Researcher: What chemical problem does this site on the ChsH2 C-terminal OB-fold domain-containing protein pose for a 72-residue minibinder?

Target sequence: MELLTRTETWNITYQHALGETASWFYVQLRDHGKLYGRRCPQSGRVLVPPRAFSDQTLEPTAEWVEVGPGGVIETFTIVYESFKHLPDPPYAFGYVRLDGADTALGGFFRGVDLSDPKAAAARLAVGTRVMTHFAPQRKGDISDLWFEVES

Starting binder: GKYPTDLEFEEDSIALFVHEGGERYLVARFDKDKGTLSFFKDGDDPSEEGIIVPMTEDQGLQMLELLAAYIS

Computed backbone of the complex, before any changes:
């Protein structure tokens, strides 16, 4: 199993390894353009991203479930104000409940005209169907994907 | 992909910083008690946030990671 690392700085620069679960998820995204959730053995819920809390199991019987690439918008935010170092406005982000998942995945929305705030909010309204799009060259993090409203 | 970033984990918040010119600037913070993500203009006094978006703690961490990936 390939394990991925991320660099984080907290007053003192450090690196931490992603756990096996997170690494597997991002390897599938990087190498295959596919998204997976992990079924919680206690609740039966398919969690995306597959996050480990204090009691994550890496048991051989743990179930990975492919999710999406379609889904529905659960929340959205459209930014019209400039913030230094953030993307040039306007841009939109939010959370999408992918088909087969019981939690929502965060990402940017693209392919929507954001120039009229009322029209843009209507296009991204909660419950709207979207398709996940994947970058043609992927690096194994969440910037490898975005959401677009289904035509 | 222009600037290094880092996340600062504290008991009550998670903050995203960007590094530019030898200095560290606050970009966004998730407040665990309020359940809100805030954006900050130019790392100035955080007493006046620009955008405040309610979300869960898991969503807050996800969004900070998404912004970090876009900045880097």
């Amino acid at each position: 199993m390939e394990l991925l690392t991320r660099t984080e700085t907290w007053n003192i620069t450090y690196q931490h390894a992603l756990g096996e679960t997170a690494s597997w998820f991002y390897v599938q995204l990087r190498d295959h353009g596919k998204l997976y959730g992990r079924r919680c053995p206690q609740s039966g819920r398919v969690l995306v991203p597959p996050r480990a809390f204090s009691d994550q199991t890496l048991e051989p019987t743990a179930e990975w479930v492919e999710v999406g690439p379609g889904g529905v918008i659960e929340t959205f935010t459209i930014v019209y104000e400039s913030f230094k170092h953030l993307p040039d406005p306007p841009y939109a982000f939010g959370y999408v409940r992918l088909d087969g998942a019981d939690t929502a995945l965060g990402g940017f929305f693209r392919g929507v005209d954001l120039s009229d705030p009322k029209a843009a909010a209507a296009r991204l309204a909660v419950g709207t169907r979207v398709m996940t799009h994947f970058a043609p060259q992927r690096k194994g993090d969440i910037s490898d994907l975005w959401f677009e409203v289904e035509s | 992909g222009k600037y290094p970033t880092d996340l600062e984990f504290e008991e009550d918040s998670i903050a995203l910083f960007v590094h530019e010119g030898g200095e560290r600037y606050l970009v966004a913070r998730f407040d665990k008690d309020k359940g809100t993500l805030s954006f900050f203009k130019d790392g100035d006094d955080p007493s006046e946030e620009g955008i405040i978006v309610p979300m869960t703690e898991d969503q807050g961490l996800q969004m900070l990671e998404l912004l970090a990936a876009y900045i880097s």

Modeller: The binder has to cover hydrophobic side chains, including target V79, F83, L86 and F93, while accommodating charged neighbours such as E81 and K84. All structures and binding outcomes here are computed predictions, not measurements.

Researcher: The starting binder is our baseline, and every swap is on the binder. How does the G35->K mutant bind, given that G35, in strand 4, has no stable target contact?

Modeller: It is predicted to bind more tightly and becomes the baseline. K35 makes no stable contact either. Binder Q62 gains a hydrogen bond to the backbone of target A104, and binder Y25 leaves target H85, so any effect is probably indirect.

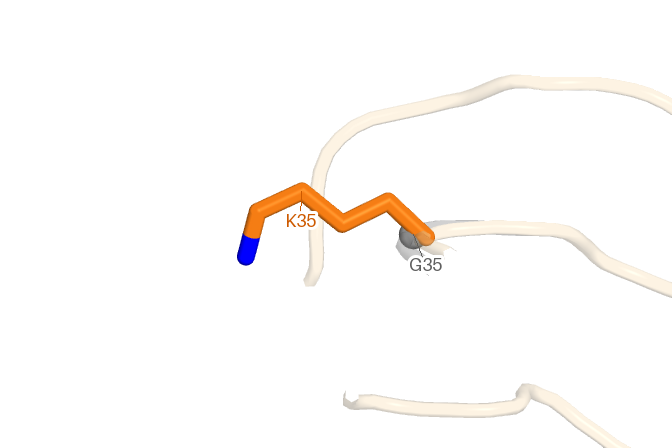
G35->K, with no target residue near enough to draw; close-ups show old side chains gray, new ones orange and target residues blue. Only one of the repeated predictions is pictured each time, with dashes for its possible hydrogen bonds; a bond that most other predictions lack is treated as absent in the text.

Researcher: In the helix, L67 rests against target L86. What does L67->M do to engagement?

Modeller: Predicted engagement is about the same, so the baseline stays. Flexible methionine also reaches target F93 and F108, without evident benefit.

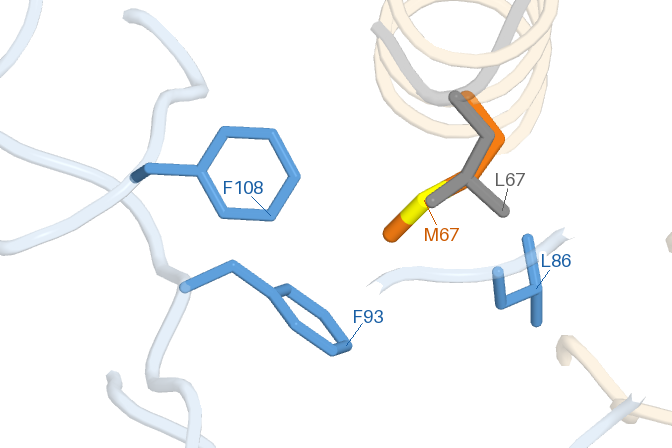
L67->M with target L86, F93 and F108.

Researcher: Take F9->T, F40->L, K41->H and I51->W. In the strands, F9 grazes target E8 and W10, F40 grazes F83, and I51 covers V79 and F83. Loop residue K41 lies against target F83, salt-bridges E81 and hydrogen-bonds to the S82 backbone. Does complex stability change?

Modeller: The complex is predicted to be destabilised. H41 keeps target F83 and hydrogen-bonds to E81, but loses the salt bridge and backbone bond. W51 trades target V79 for I78, while T9 and L40 remain marginal. Lost charge pairing or tryptophan's bulk could be responsible.

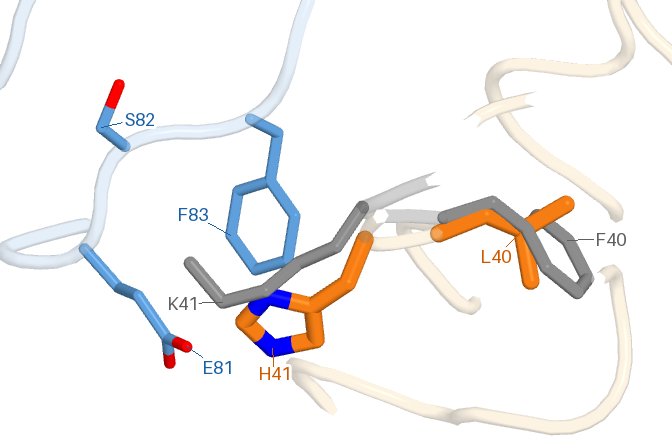
K41->H and F40->L with target E81, S82 and F83.

Researcher: How does I51->F alone, at that strand 5 contact with target V79 and F83, change affinity?

Modeller: Predicted affinity hardly moves, so I51 stays. Phenylalanine keeps both partners and adds target T77, suggesting room for a ring but no need for one.

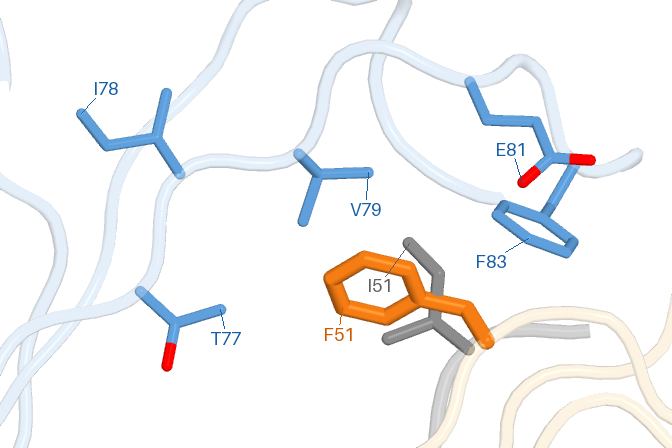
I51->F with target T77, V79 and F83.

Researcher: Binder Y3 and E20 both meet target H85, and E20 salt-bridges K84. In strand 4, F39 contacts target F83, L86 and F93, while F40 skims F83. How firmly is the target held with Y3->H, E20->L, F39->Y and F40->M?

Modeller: Far less firmly in the prediction, and the binder shifts position. H3 leaves target H85, L20 cannot pair with K84, and Y39 loses F93. M40 gains a backbone hydrogen bond with target K84. Removing a charge and placing a hydroxyl among hydrophobic groups may both hurt, but neither is isolated.

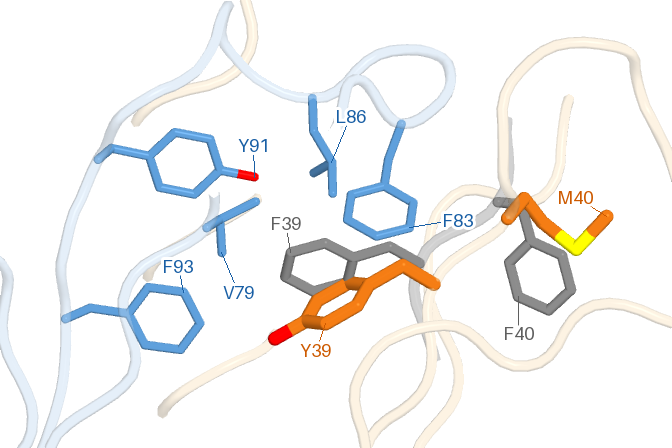
F39->Y and F40->M with target F83, L86 and F93.

Researcher: Describe binding with A28->P, I51->K, M63->I and L67->M. A28, in strand 3, lacks a stable contact. I51 meets target V79 and F83, while in the helix M63 meets F93 and Y95, and L67 meets L86.

Modeller: This mutant is predicted to bind much like the baseline, which stays. P28 remains uninvolved, I63 loses target Y95, and M67 adds F93. K51 keeps both partners, probably through the hydrocarbon part of lysine.

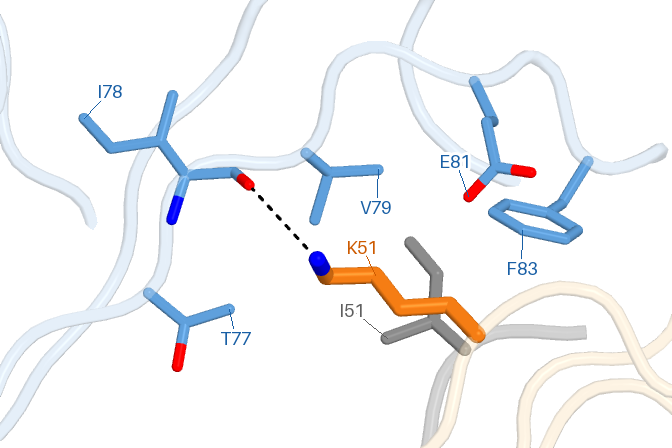
I51->K with target V79, E81 and F83.

Researcher: E20, in strand 2, pairs with target K84 and hydrogen-bonds to H85, while helix residue D58 just reaches target R51. What do E20->Q and D58->W mean for engagement?

Modeller: Weaker engagement is predicted. Q20 still bonds to target H85 but loses the salt bridge, and W58 lies against target P49 and R51. Both swaps remove an acid near a basic target residue, which plausibly costs more than the added packing returns.

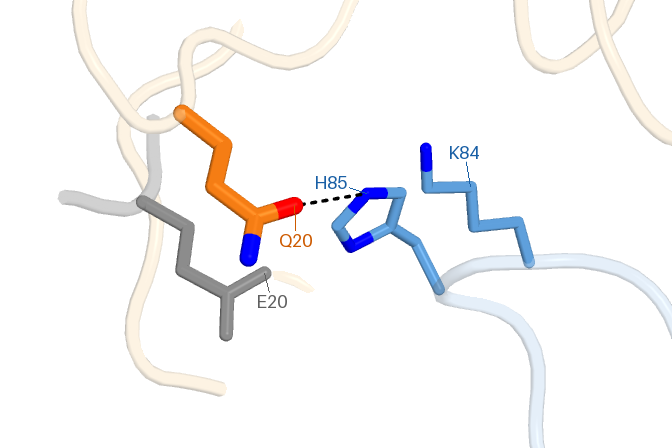
E20->Q with target K84 and H85.

Researcher: Would F39->K, replacing the ring that contacts target F83, L86 and F93, alter complex stability?

Modeller: The modelled complex is greatly destabilised. K39 touches target V79, F83 and L86 but misses F93. Binder I51 loses target F83, and binder Q62 loses Y95 and A104. Burying a charge where the ring sat probably disturbs the whole patch.

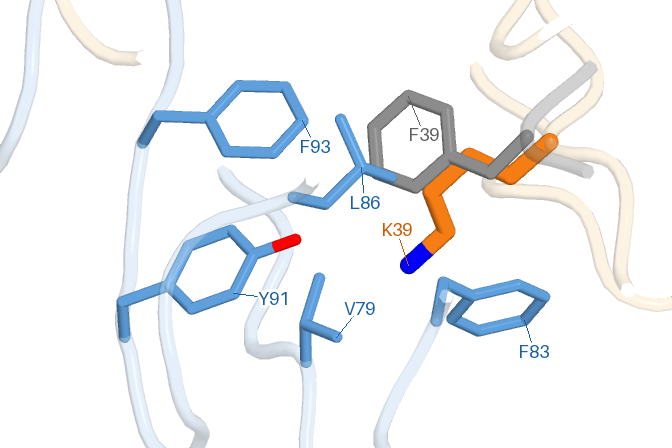
F39->K with target V79, F83, L86 and F93.

Researcher: In strand 5, I51 covers target V79 and F83, and V53 only brushes T77. How do I51->L and V53->L affect affinity?

Modeller: They raise predicted affinity, and both enter the baseline. L51 keeps the same partners, while L53 settles against target T77 and F93. The extra carbon at 53 may fill a gap, though the swaps cannot be credited separately.

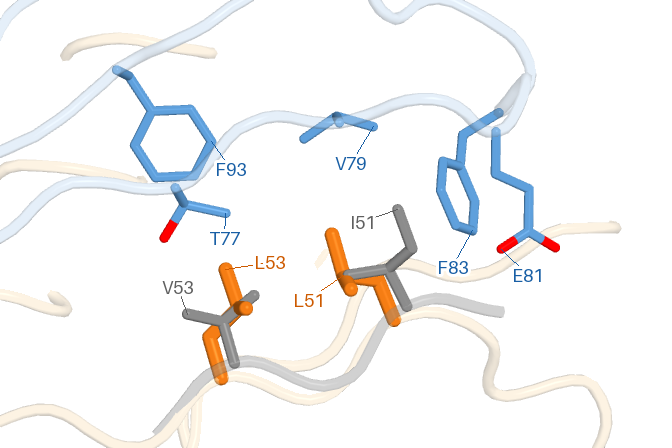
I51->L and V53->L with target T77, V79, F83 and F93.

Researcher: Consider L7->I, H19->D, M63->I and L67->M. Strand residues L7 and H19 have no lasting contacts, M63 now meets target F93, and L67 meets L86. Is the target held more or less firmly?

Modeller: About as firmly, by prediction, so none is kept. I7 grazes target E8 and T9, D19 has no partner, I63 adds target Y95, and M67 adds F93 and F108. These helix positions seem to tolerate exchanges between hydrophobic side chains.

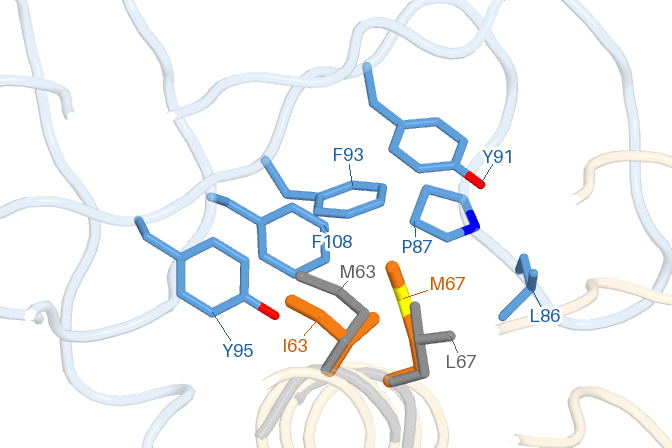
L67->M and M63->I with target L86, F93, Y95 and F108.

Researcher: E10, in strand 1, has no stable contact, and helix residue A69 skims target K139, D141, I142 and S143. How does the mutant with E10->D and A69->D bind?

Modeller: It is predicted to bind more weakly than the baseline. D10 stays out of contact, but D69 presses against target D141. Repulsion between the two carboxylates is the likely cause.

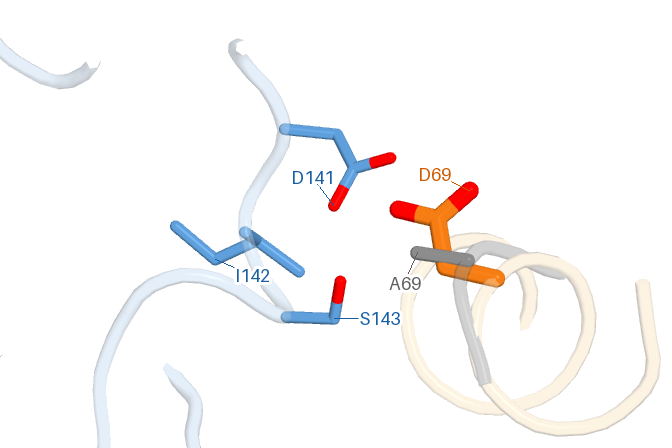
A69->D with target D141, I142 and S143.

Researcher: Predict engagement for T5->H and I71->E. T5, in strand 1, lacks a steady partner, and I71, at the helix end, lightly touches target H85 and L86.

Modeller: Engagement is expected to weaken. H5 grazes target E8, and E71 forms a salt bridge with target K139. An exposed ion pair may not repay the loss of a hydrophobic side chain, but the contacts give no clear explanation.

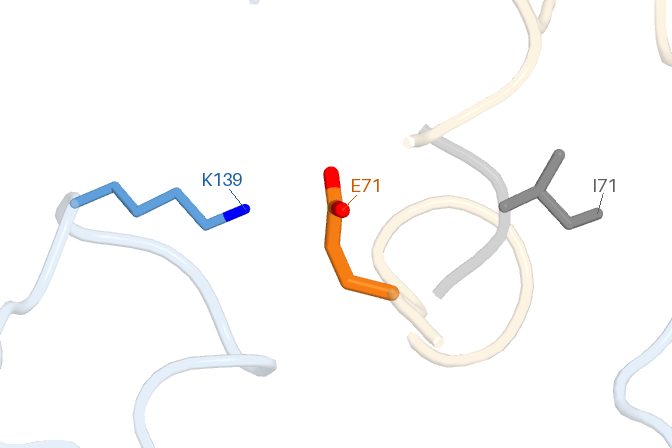
I71->E with target K139, the old binder overlaid on the new pose.

Researcher: What happens to complex stability with E10->L and F39->V? E10 has no regular partner, and F39 is the ring against target F83, L86 and F93.

Modeller: A large destabilisation is predicted. L10 makes no stable contact, and V39 retains only target F83. Binder L51 loses target V79, L67 loses L86, and E20 loses its bridge to K84. Valine is probably too short to span the patch, despite being hydrophobic.

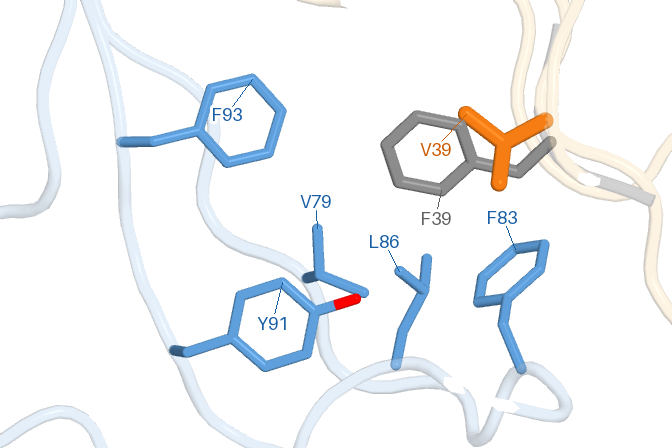
F39->V with target V79, F83, L86 and F93.

Researcher: Binder E8, in strand 1, has no lasting contact, while helix residue Y70 lies on target L86 and P87. How do E8->R and Y70->R change affinity?

Modeller: They lower predicted affinity. R8 finds no partner, and R70 keeps target P87 but trades L86 for F108. Binder Y3 loses target H85, and the bridge to target K84 opens. The tyrosine may help seat that target loop.

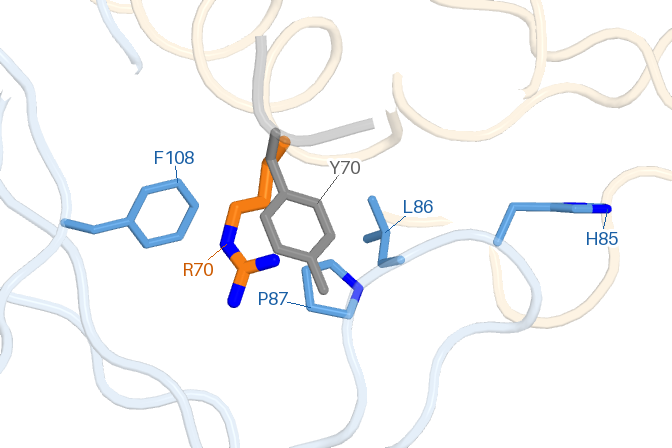
Y70->R with target H85, L86, P87 and F108.

Researcher: With Y70->K alone replacing that ring on target L86 and P87, how firmly is the target bound?

Modeller: Less firmly, the prediction says. K70 also trades target L86 for F108 and sits near the positive R110, and the bridge to target K84 opens again. Losing the ring on L86 could explain both mutants, with repulsion perhaps adding to the cost here.

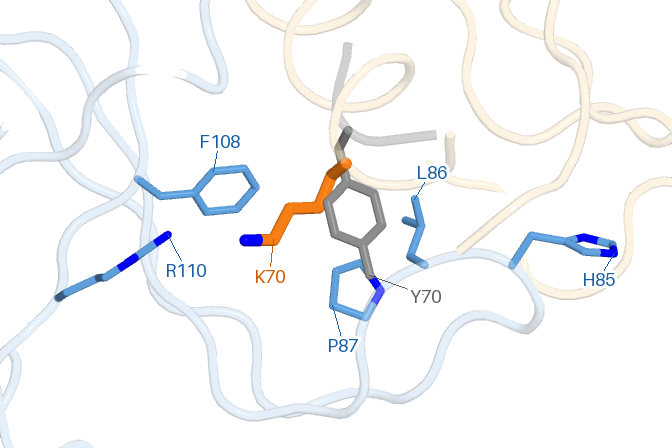
Y70->K with target L86, P87, F108 and R110.

Researcher: L67 still contacts target L86. How does the L67->M mutant bind now that the baseline carries L51 and L53?

Modeller: Predicted binding is about equal, and the baseline stands. M67 again adds target F93 and F108, so touching more residues need not mean a better fit.

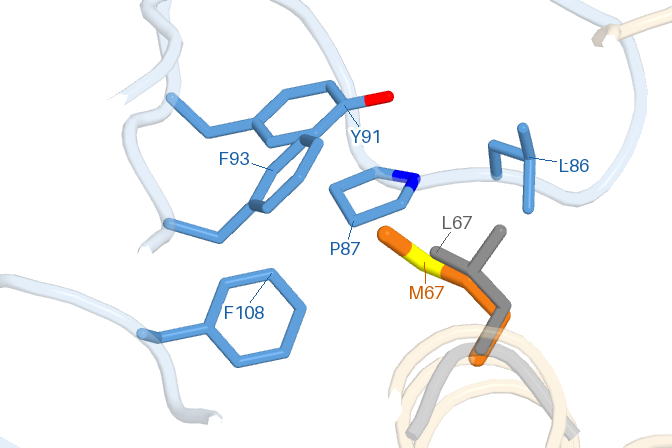
L67->M with target L86, F93 and F108.

Researcher: Loop residue Y3 leans on target H85. What does Y3->I do to engagement?

Modeller: Computed engagement weakens. I3 scarcely reaches target H85, and although binder Y25 picks up that histidine, binder E20 loses its bridge to K84. A flat ring probably supports this loop better than a branched side chain.

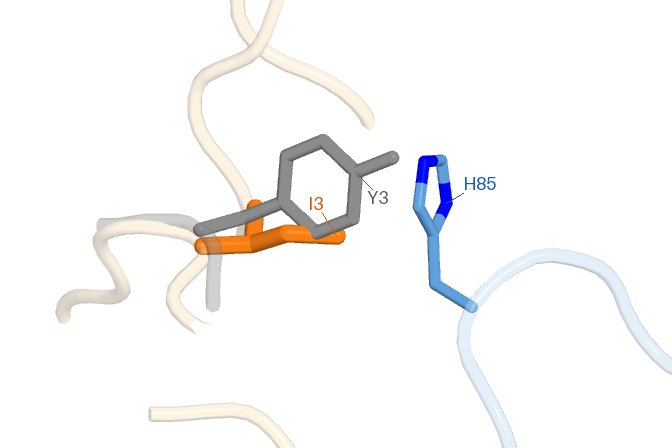
Y3->I with target H85.

Researcher: Do A28->L, D33->K, G60->A and L67->M change complex stability? A28 and loop residue D33 lack stable contacts. In the helix, G60 brushes target Y95 and L67 meets L86.

Modeller: The complex is predicted to be stabilised, and all four join the baseline. L28 grazes target L86, A60 still brushes Y95, and K33 has no partner. M67 contacts target L86, P87, Y91 and F108. Methionine alone changes little, so the gain presumably involves the other swaps. Alanine may steady the helix, and L28 may adjust nearby packing.

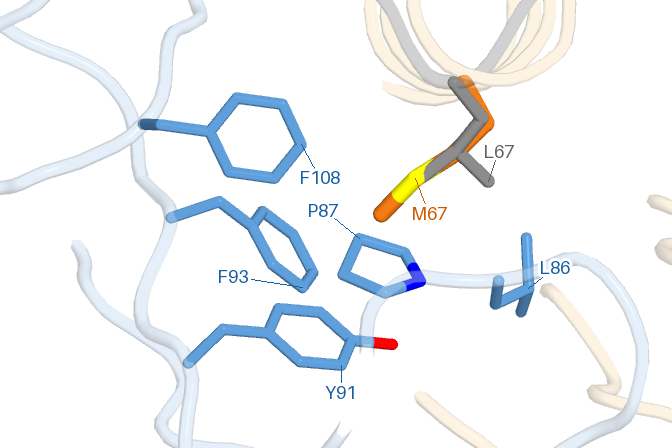
L67->M with target L86, P87, Y91 and F108.

Researcher: Binder T5 now skims target E8 and T9. How does T5->V affect affinity?

Modeller: Predicted affinity is essentially unchanged, so T5 stays. V5 makes no stable contact, suggesting that those light touches contribute little.

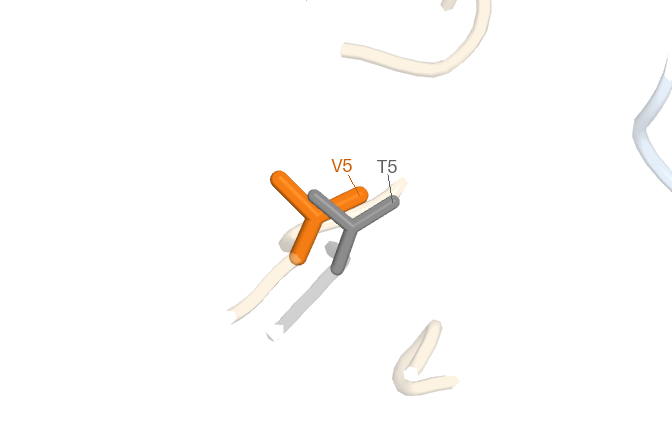
T5->V, with no target residue close enough to show.

Researcher: Which design is best overall?

Modeller: The one carrying G35->K, I51->L, V53->L, A28->L, D33->K, G60->A and L67->M. It is predicted to bind far better than the start, and its interface is modelled with confidence.

Final sequence: GKYPTDLEFEEDSIALFVHEGGERYLVLRFDKKKKTLSFFKDGDDPSEEGLILPMTEDQALQMLELMAAYIS

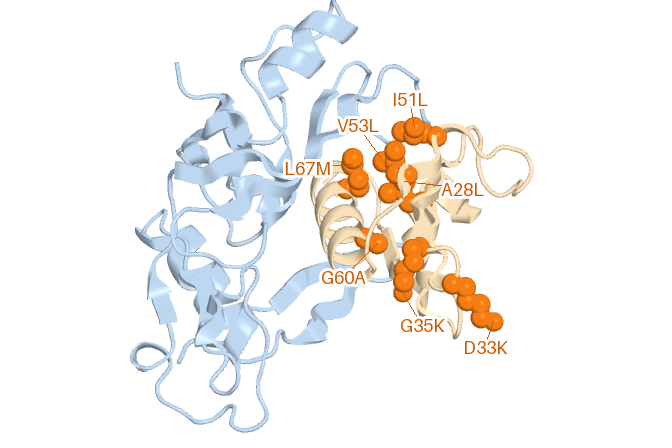
The whole final complex, with the target pale blue, the binder pale orange and side chains that differ from the start as orange spheres.

Researcher: What does this target want from a binder?

Modeller: The predictions favor a hydrophobic centre, with binder F39 against target F83 and L86, and leucines at 51 and 53 covering target T77, V79, F83 and F93. Along the binder helix, hydrophobic residues at 63, 66 and 67 extend that cover, with some freedom at 63 and 67, while Q59 and Q62 supply hydrogen bonds.

Around the edge, they favor aromatic rings at binder 3 and 70 against the target's H85 to P87 loop, and complementary charges: binder E20 with target K84, K41 with E81, and D58 with R51. Support for those pairs comes from modelled contacts and combined swaps. The predictions disfavor a short or charged residue at binder 39, a positive charge replacing the ring at 70 and, less certainly, an acid at 71 or at 69 beside target D141.